Scientist: The target is a Peptidase A2 domain-containing protein from Cyanobacteriota: MQATVGAIESGDFVRLRLLVDTGASFTILPIQVLKDLGYDIHNPLRRQEIFTGQGRIYAPVVRTSWFNCVGQLIENFEIIAHDIPSPLRLDGLLGMDFLCPFRAVISVSSAEIRYQRR

The starting minibinder is: QRPIQPLIILRQIKDGNYVIEYKGKIYETERFDTKDVRYVYVDGGYVYIFDKDGNAISSVRAVLIQ

A model of the two together, with the target as the first chain:
């Protein structure tokens, strides 16, 4: 699934391919992508415990200016900065922190993800 | 309210800049290609431009004028 994240203080943005993962509580993007957009990984909003295939870690959280997926743009969206092994040209994970608030509808029979706001 | 909104161009002015309305405010923007544009988002001195699928296409400078 394609998503876009804006830079902290410029008009720049990066488009990313994310794995939709309903088993993930948090959206996770690569460290270097967030650094290139100007986010300070070394002075994060907080460090968040996450569980990976290699165990528990604490990863920095940054507050992005905006994050957009399929026209659902969220200002000040908090994103975990962490590099994960990603197959097949995927850049990160789209987690339930995005999917749940927008009442995403995942249709297994039609292989669709739809959004219902309100 | 959704942050993105359909593009509303009020007029085009000298040098090709646009005057647009976003969330009840008026901005002057640098010129951009309006082909395939569906939505905009204004923040931080920029207008971000999105297609019909919600994908970000480009951004240009935007200045609040009213």
């Amino acid at each position: 699934m394609q998503a876009t994240v804006g830079a902290i203080e410029s008009g720049d943005f990066v488009r990313l391919r994310l794995l939709v993962d309903t088993g993930a509580s948090f959206t996770i993007l690569p460290i270097q992508v967030l650094k290139d957009l100007g986010y300070d990984i070394h002075n994060p909003l907080r460090r968040q415990e996450i569980f990976t295939g290699q165990g528990r870690i604490y990863a920095p959280v940054v507050r992005t200016s905006w994050f957009n997926c399929v026209g659902q743009l969220i200002e000040n969206f908090e994103i975990i900065a962490h590099d994960i092994p990603s197959p097949l040209r995927l850049d990160g994970l789209l987690g339930m922190d995005f999917l749940c608030p927008f009442r995403a509808v995942i249709s297994v029979s039609s292989a669709e993800i739809r959004y219902q706001r309100r | 309210q959704r942050p993105i909104q359909p593009l509303i161009i009020l007029r085009q002015i000298k040098d090709g800049n646009y005057v647009i309305e976003y969330k009840g405010k008026i901005y002057e923007t640098e010129r951009f290609d309006t082909k395939d544009v569906r939505y905009v988002y204004v923040d931080g001195g920029y207008v971000y431009i999105f297609d019909k699928d919600g994908n970000a296409i480009s951004s240009v400078r935007a200045v609040l004028i009213q």

Colleague: All structures and shifts in binding here come from computation, not measurement.

Scientist: The first round changes binder Tyr41 to Phe, Ala56 to Gly and Ser59 to Met. On the target, Tyr41 lies against Trp66, Leu73 and Glu75, hydrogen-bonding to the last. Ala56 touches target Thr4 and Phe13, and Ser59 bonds to target Gly11's backbone. What happens?

Colleague: The modelled interface deteriorates sharply, and the binder has no reliable placement. Lost hydrogen bonds or packing may contribute, but no single mutation can be blamed.

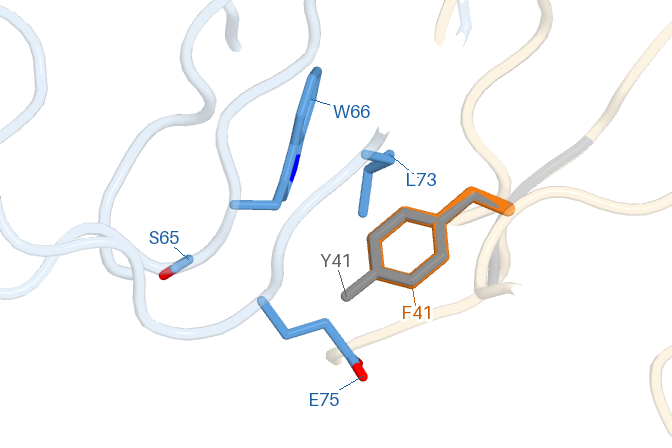
Tyr41 to Phe, overlaid on the earlier pose near target Ser65, Trp66, Leu73 and Glu75, with the old side chain gray, the new orange and target residues blue. The close-ups each come from a single predicted structure, whose polar contacts are dashed; only those that persist from model to model count as bonds in the text.

Scientist: What about Tyr48 to Ser? The tyrosine hydrogen-bonds to the target's Ser10 backbone and rests against its Gly11, Phe13 and Trp66.

Colleague: A predicted loss, with the pose uncertain. Serine keeps a hydroxyl but probably lacks the reach and ring to cover that aromatic patch.

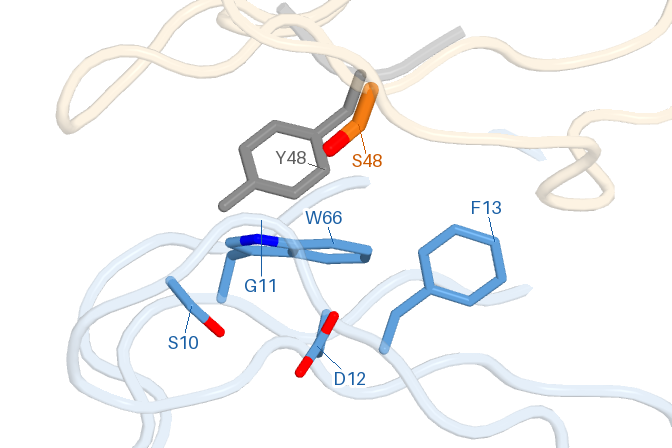
Tyr48 to Ser, with target Ser10, Gly11, Phe13 and Trp66.

Scientist: And Tyr48 to His, at the same patch?

Colleague: That is also disfavored by the calculation, and no dependable pose emerges. A smaller, more polar ring seems a poor substitute.

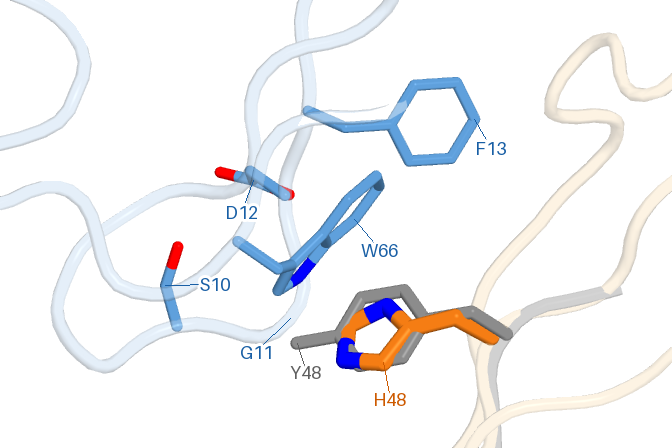
Tyr48 to His, with target Ser10, Gly11, Phe13 and Trp66.

Scientist: Take Pro3 to His, Tyr48 to Trp and Ala56 to Phe. The proline touches target Leu73 and Glu75, while the other two share target Phe13.

Colleague: The variant underperforms badly in silico and cannot be placed with confidence. Two bulkier side chains may crowd Phe13, though losing the proline could matter too.

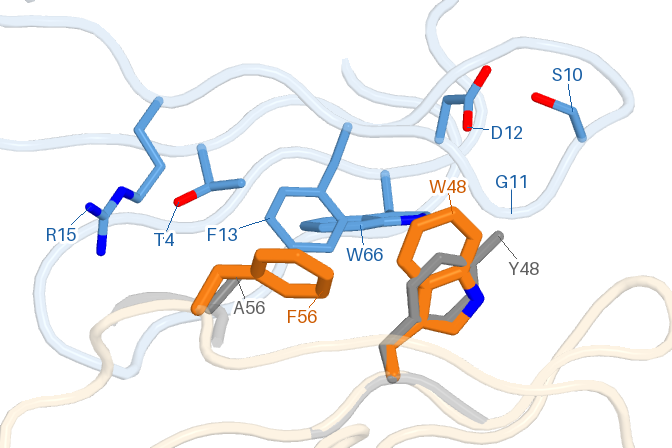
Tyr48 to Trp and Ala56 to Phe, overlaid on the earlier pose near target Thr4, Phe13, Arg15 and Trp66.

Scientist: How about Arg2 to Pro, Tyr41 to Phe and Val63 to Lys? Arg2 bonds to target Gly71's backbone and sits near target Arg117. Tyr41 has the contacts described earlier, and Val63 has no lasting ones.

Colleague: A predicted gain, so this becomes the working design. Phe41 keeps the packing without the hydrogen bond, while Pro2 and Lys63 make no steady contact. Relieving repulsion from Arg117 may help, but the effects are not separated.

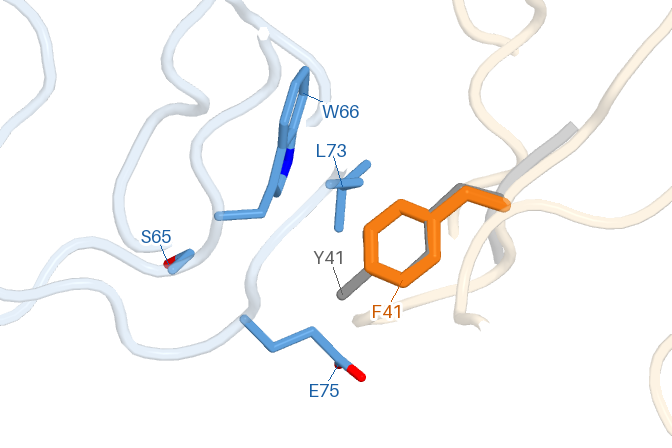
Tyr41 to Phe, with target Ser65, Trp66, Leu73 and Glu75.

Scientist: From there, Ile4 to Asn and Tyr48 to Ile? Ile4, in a loop, leans on target Gly71 and Leu73, and Tyr48 covers the aromatic patch.

Colleague: The pair is predicted to impair binding severely, leaving no trustworthy pose. Plausibly, asparagine is too polar for Leu73 and branched isoleucine cannot replace a flat ring.

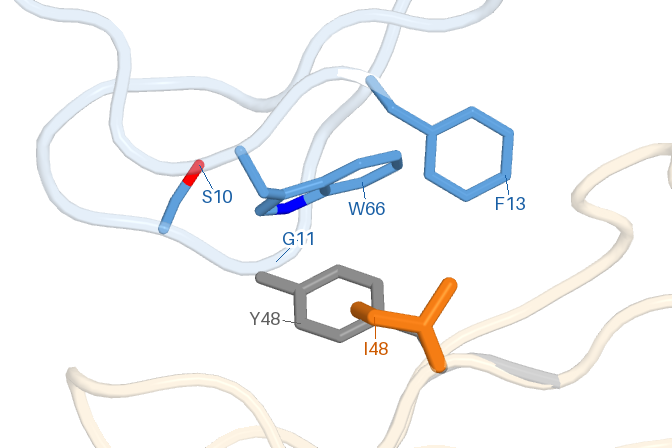
Tyr48 to Ile, with target Ser10, Gly11, Phe13 and Trp66.

Scientist: What if the only mutation is Tyr48 to Met?

Colleague: A large predicted loss, again without a settled pose. Hydrophobicity alone appears insufficient where tyrosine supplies both a ring and a hydrogen bond.

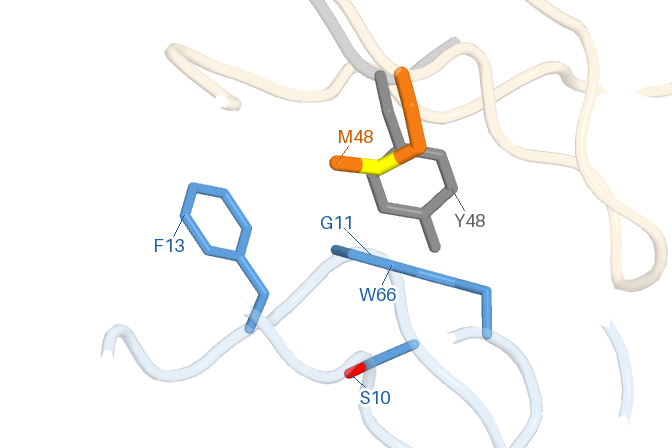
Tyr48 to Met, with target Ser10, Gly11, Phe13 and Trp66.

Scientist: Next come Phe41 to Leu and Ala56 to Tyr. Phe41 covers target Trp66, Leu73 and Glu75. Ala56 meets target Thr4 and Phe13, and its backbone bonds to target Arg15.

Colleague: The calculation strongly disfavors them, and the new contacts are uncertain. Leucine may cover too little surface, or tyrosine may not fit alanine's space.

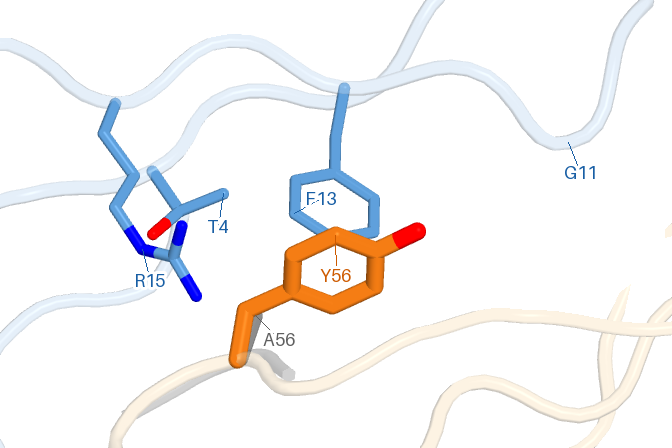
Ala56 to Tyr, overlaid on the earlier pose near target Thr4, Gly11, Phe13 and Arg15.

Scientist: And Tyr46 to Ile with Ile57 to Arg? Tyr46 rests on target Ser10 and Gly11, while Ile57 only grazes target Phe13 and Arg15.

Colleague: The modelled interface deteriorates greatly. Ile46 keeps Gly11 but loses Ser10, and Arg57 stays marginal. Reduced loop coverage and a positive charge near Arg15 could both hurt.

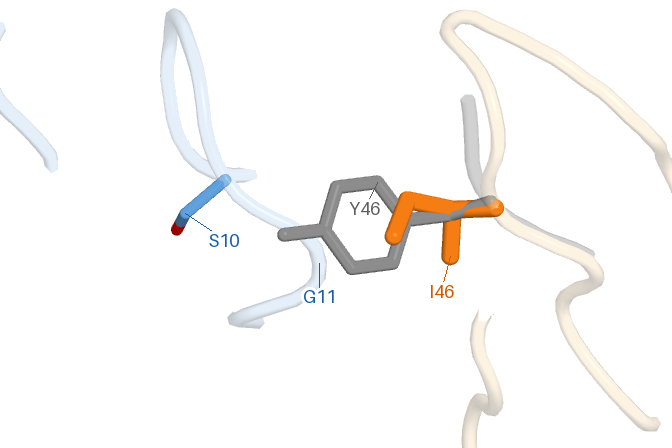
Tyr46 to Ile, with target Ser10 and Gly11.

Scientist: What does Ile4 to Val do, beside target Gly71 and Leu73?

Colleague: It underperforms in silico. Val4 reaches only Leu73. Elsewhere, binder Phe50 gains contact with target Trp66, but binder Ala56 loses its bond to target Arg15. Isoleucine's extra carbon seems to help seat the binder.

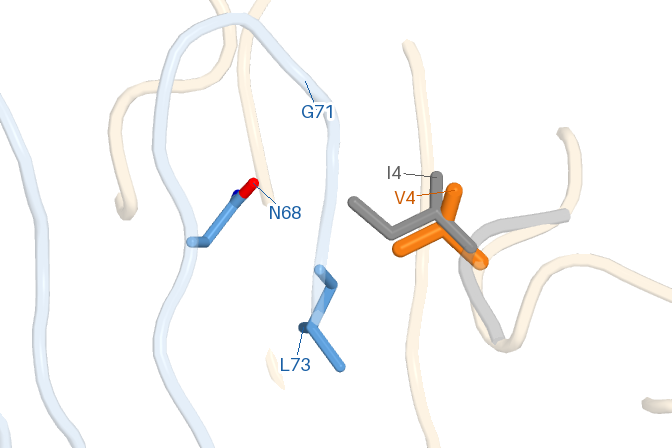
Ile4 to Val, with target Asn68, Gly71 and Leu73.

Scientist: Consider Tyr46 to Phe, at target Ser10 and Gly11, plus Ile57 to Lys, at the fringe of target Phe13 and Arg15.

Colleague: A predicted loss. Phe46 keeps both contacts and Lys57 still just brushes the target, so the contacts don't explain it.

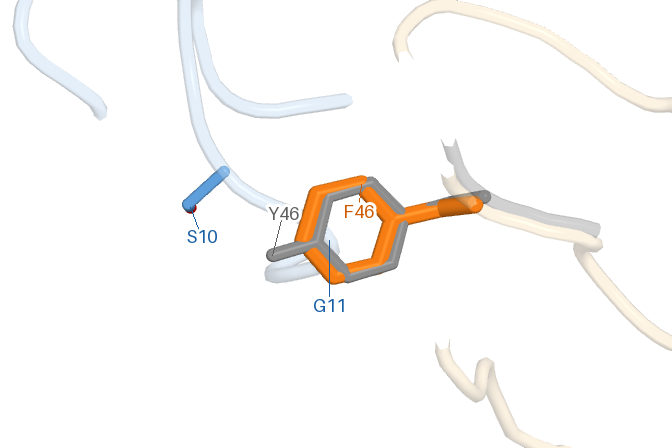
Tyr46 to Phe, with target Ser10 and Gly11.

Scientist: And Ile57 to Lys by itself?

Colleague: It too is predicted to impair binding. Contact stays minimal, but repulsion from target Arg15 is plausible. The lysine could therefore account for the previous round, leaving the value of Tyr46's hydroxyl open.

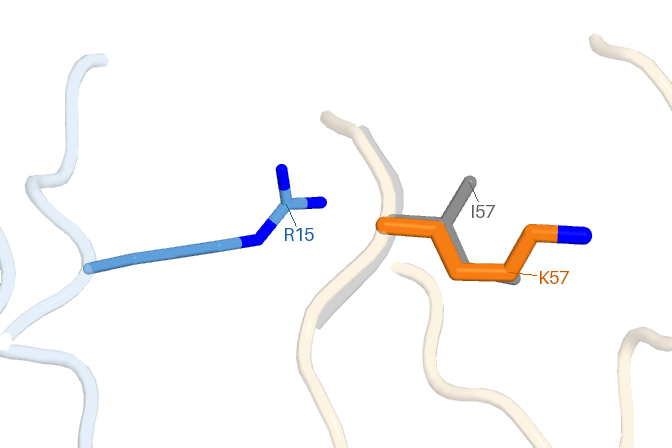
Ile57 to Lys, with target Arg15.

Scientist: Now Pro3 to Val, Ile4 to Val and Asp53 to His, all in loops. The first two touch target Leu73, Ile4 also meets target Gly71, and Asp53 skims target Val70 and Gly71.

Colleague: Together they bring a heavy predicted loss and no reliable placement. Val4 is unfavorable alone, and one or both of the others apparently add to the cost.

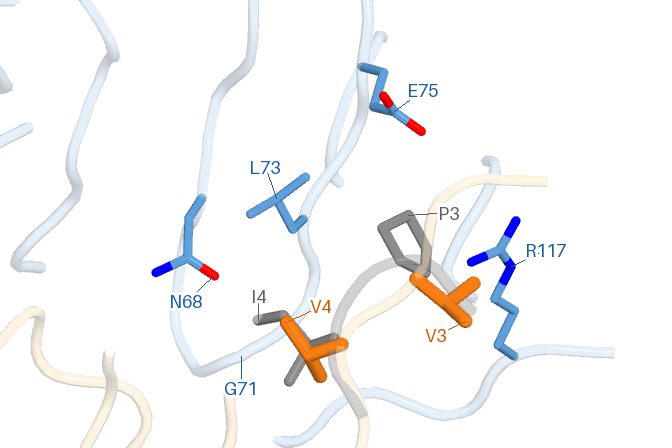
Ile4 to Val and Pro3 to Val, overlaid on the earlier pose near target Gly71, Leu73 and Glu75.

Scientist: What about Asp43 to Lys? The aspartate shares a strand with Phe41 and lies close to target Glu75.

Colleague: The modelled interface improves greatly, making this the working design. Lys43 forms a salt bridge with Glu75 and a hydrogen bond to target Ser65's backbone. Turning repulsion into attraction is the likely reason.

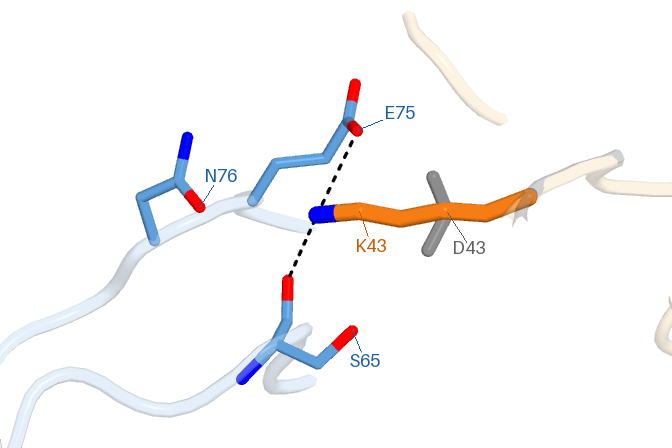
Asp43 to Lys, with target Ser65, Glu75 and Asn76.

Scientist: Then Pro2 to Ala, Pro3 to Arg and Lys43 to Arg? Pro2 hardly reaches target Arg117, Pro3 sits on target Leu73, and Lys43 has those two polar links.

Colleague: The combination is disfavored by the calculation. Ala2 has no steady contact, both arginines form salt bridges with target Glu75, and Arg43 bonds to target Ser65 and Asn76. These added contacts don't explain the loss; perhaps removing two prolines loosens the loop.

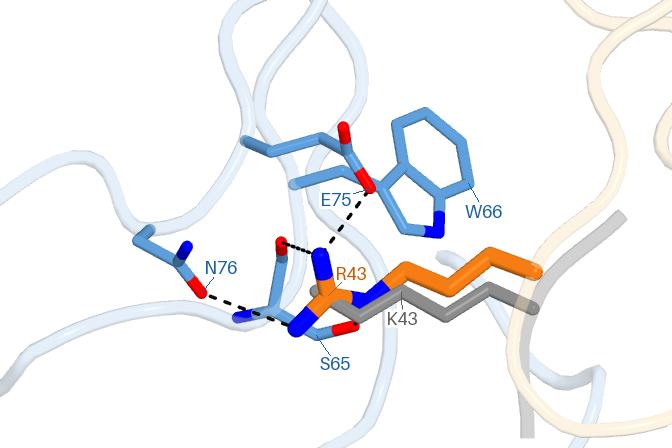
Lys43 to Arg, with target Ser65, Trp66, Glu75 and Asn76.

Scientist: How do Ile8 to Asn, in a loop, and Thr29 to Ala, in a strand, fare? Neither original residue consistently touches the target.

Colleague: They are predicted to improve binding and join the working design. Neither new residue makes steady contact, though binder Ile57's backbone gains a hydrogen bond to target Arg15. The effect is presumably indirect and can't be assigned to either mutation.

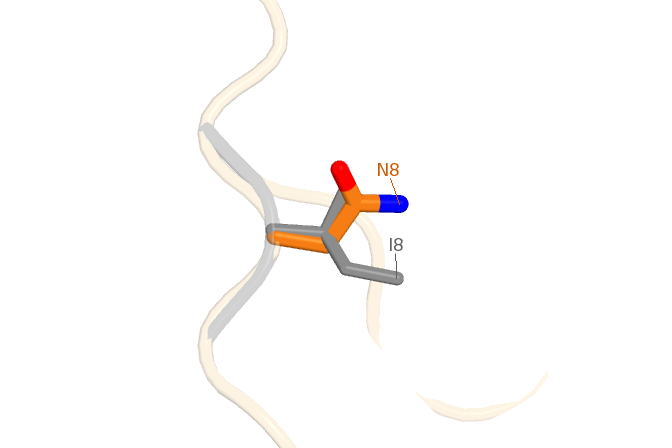
Ile8 to Asn, with no target residue near enough to draw.

Scientist: And Phe41 to Ile with Ile57 to Gln? Phe41 lies across target Trp66, Leu73 and Glu75, and Ile57 has that backbone bond.

Colleague: This variant underperforms by a wide margin in silico, with its pose unresolved. As with leucine at 41, losing the ring may be costly, but both cases include a second mutation.

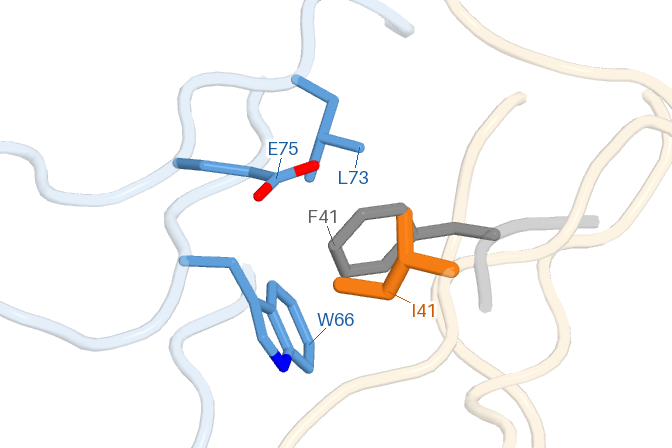
Phe41 to Ile, with target Trp66, Leu73 and Glu75.

Scientist: Which design ranks highest overall?

Colleague: The one carrying Arg2 to Pro, Ile8 to Asn, Thr29 to Ala, Tyr41 to Phe, Asp43 to Lys and Val63 to Lys. It far outperforms the start in silico, with a confidently modelled interface. Its sequence is: QPPIQPLNILRQIKDGNYVIEYKGKIYEAERFDTKDVRYVFVKGGYVYIFDKDGNAISSVRAKLIQ

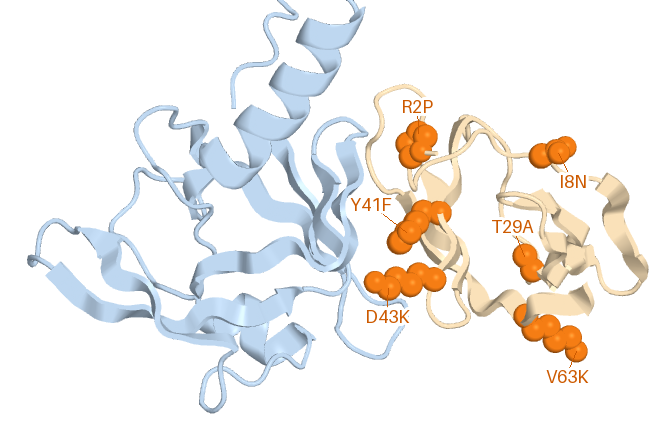
The final complex, with the target pale blue, the binder pale orange and side chains that differ from the start as orange spheres.

Scientist: So what does this target want from a binder?

Colleague: The predictions favor aromatic strand residues over its hydrophobic surface. Binder Phe41 covers target Trp66 and Leu73, Phe50 meets target Asn68 and Leu73, and Tyr46 lies on the target's Ser10 and Gly11 loop. Tyr48 links that loop to target Phe13 and Trp66, and every variant replacing it is disfavored. The clearest single predicted gain comes from lysine at binder position 43, opposite target Glu75.

Around that center, the predictions favor binder Pro3 and Ile4 against target Leu73, and a small Ala56 against target Thr4 and Phe13, though the evidence at 3 and 56 comes from combined mutations. Modelled hydrogen bonds tie binder Gly54 to target Asn68 and Gly71, the backbone at 56 and 57 to target Arg15, and Ser59 to target Gly11. The calculations argue against an acid at 43, a positive charge at 57, a shorter side chain at 4 and, less certainly, losing the rings at 41 and 46.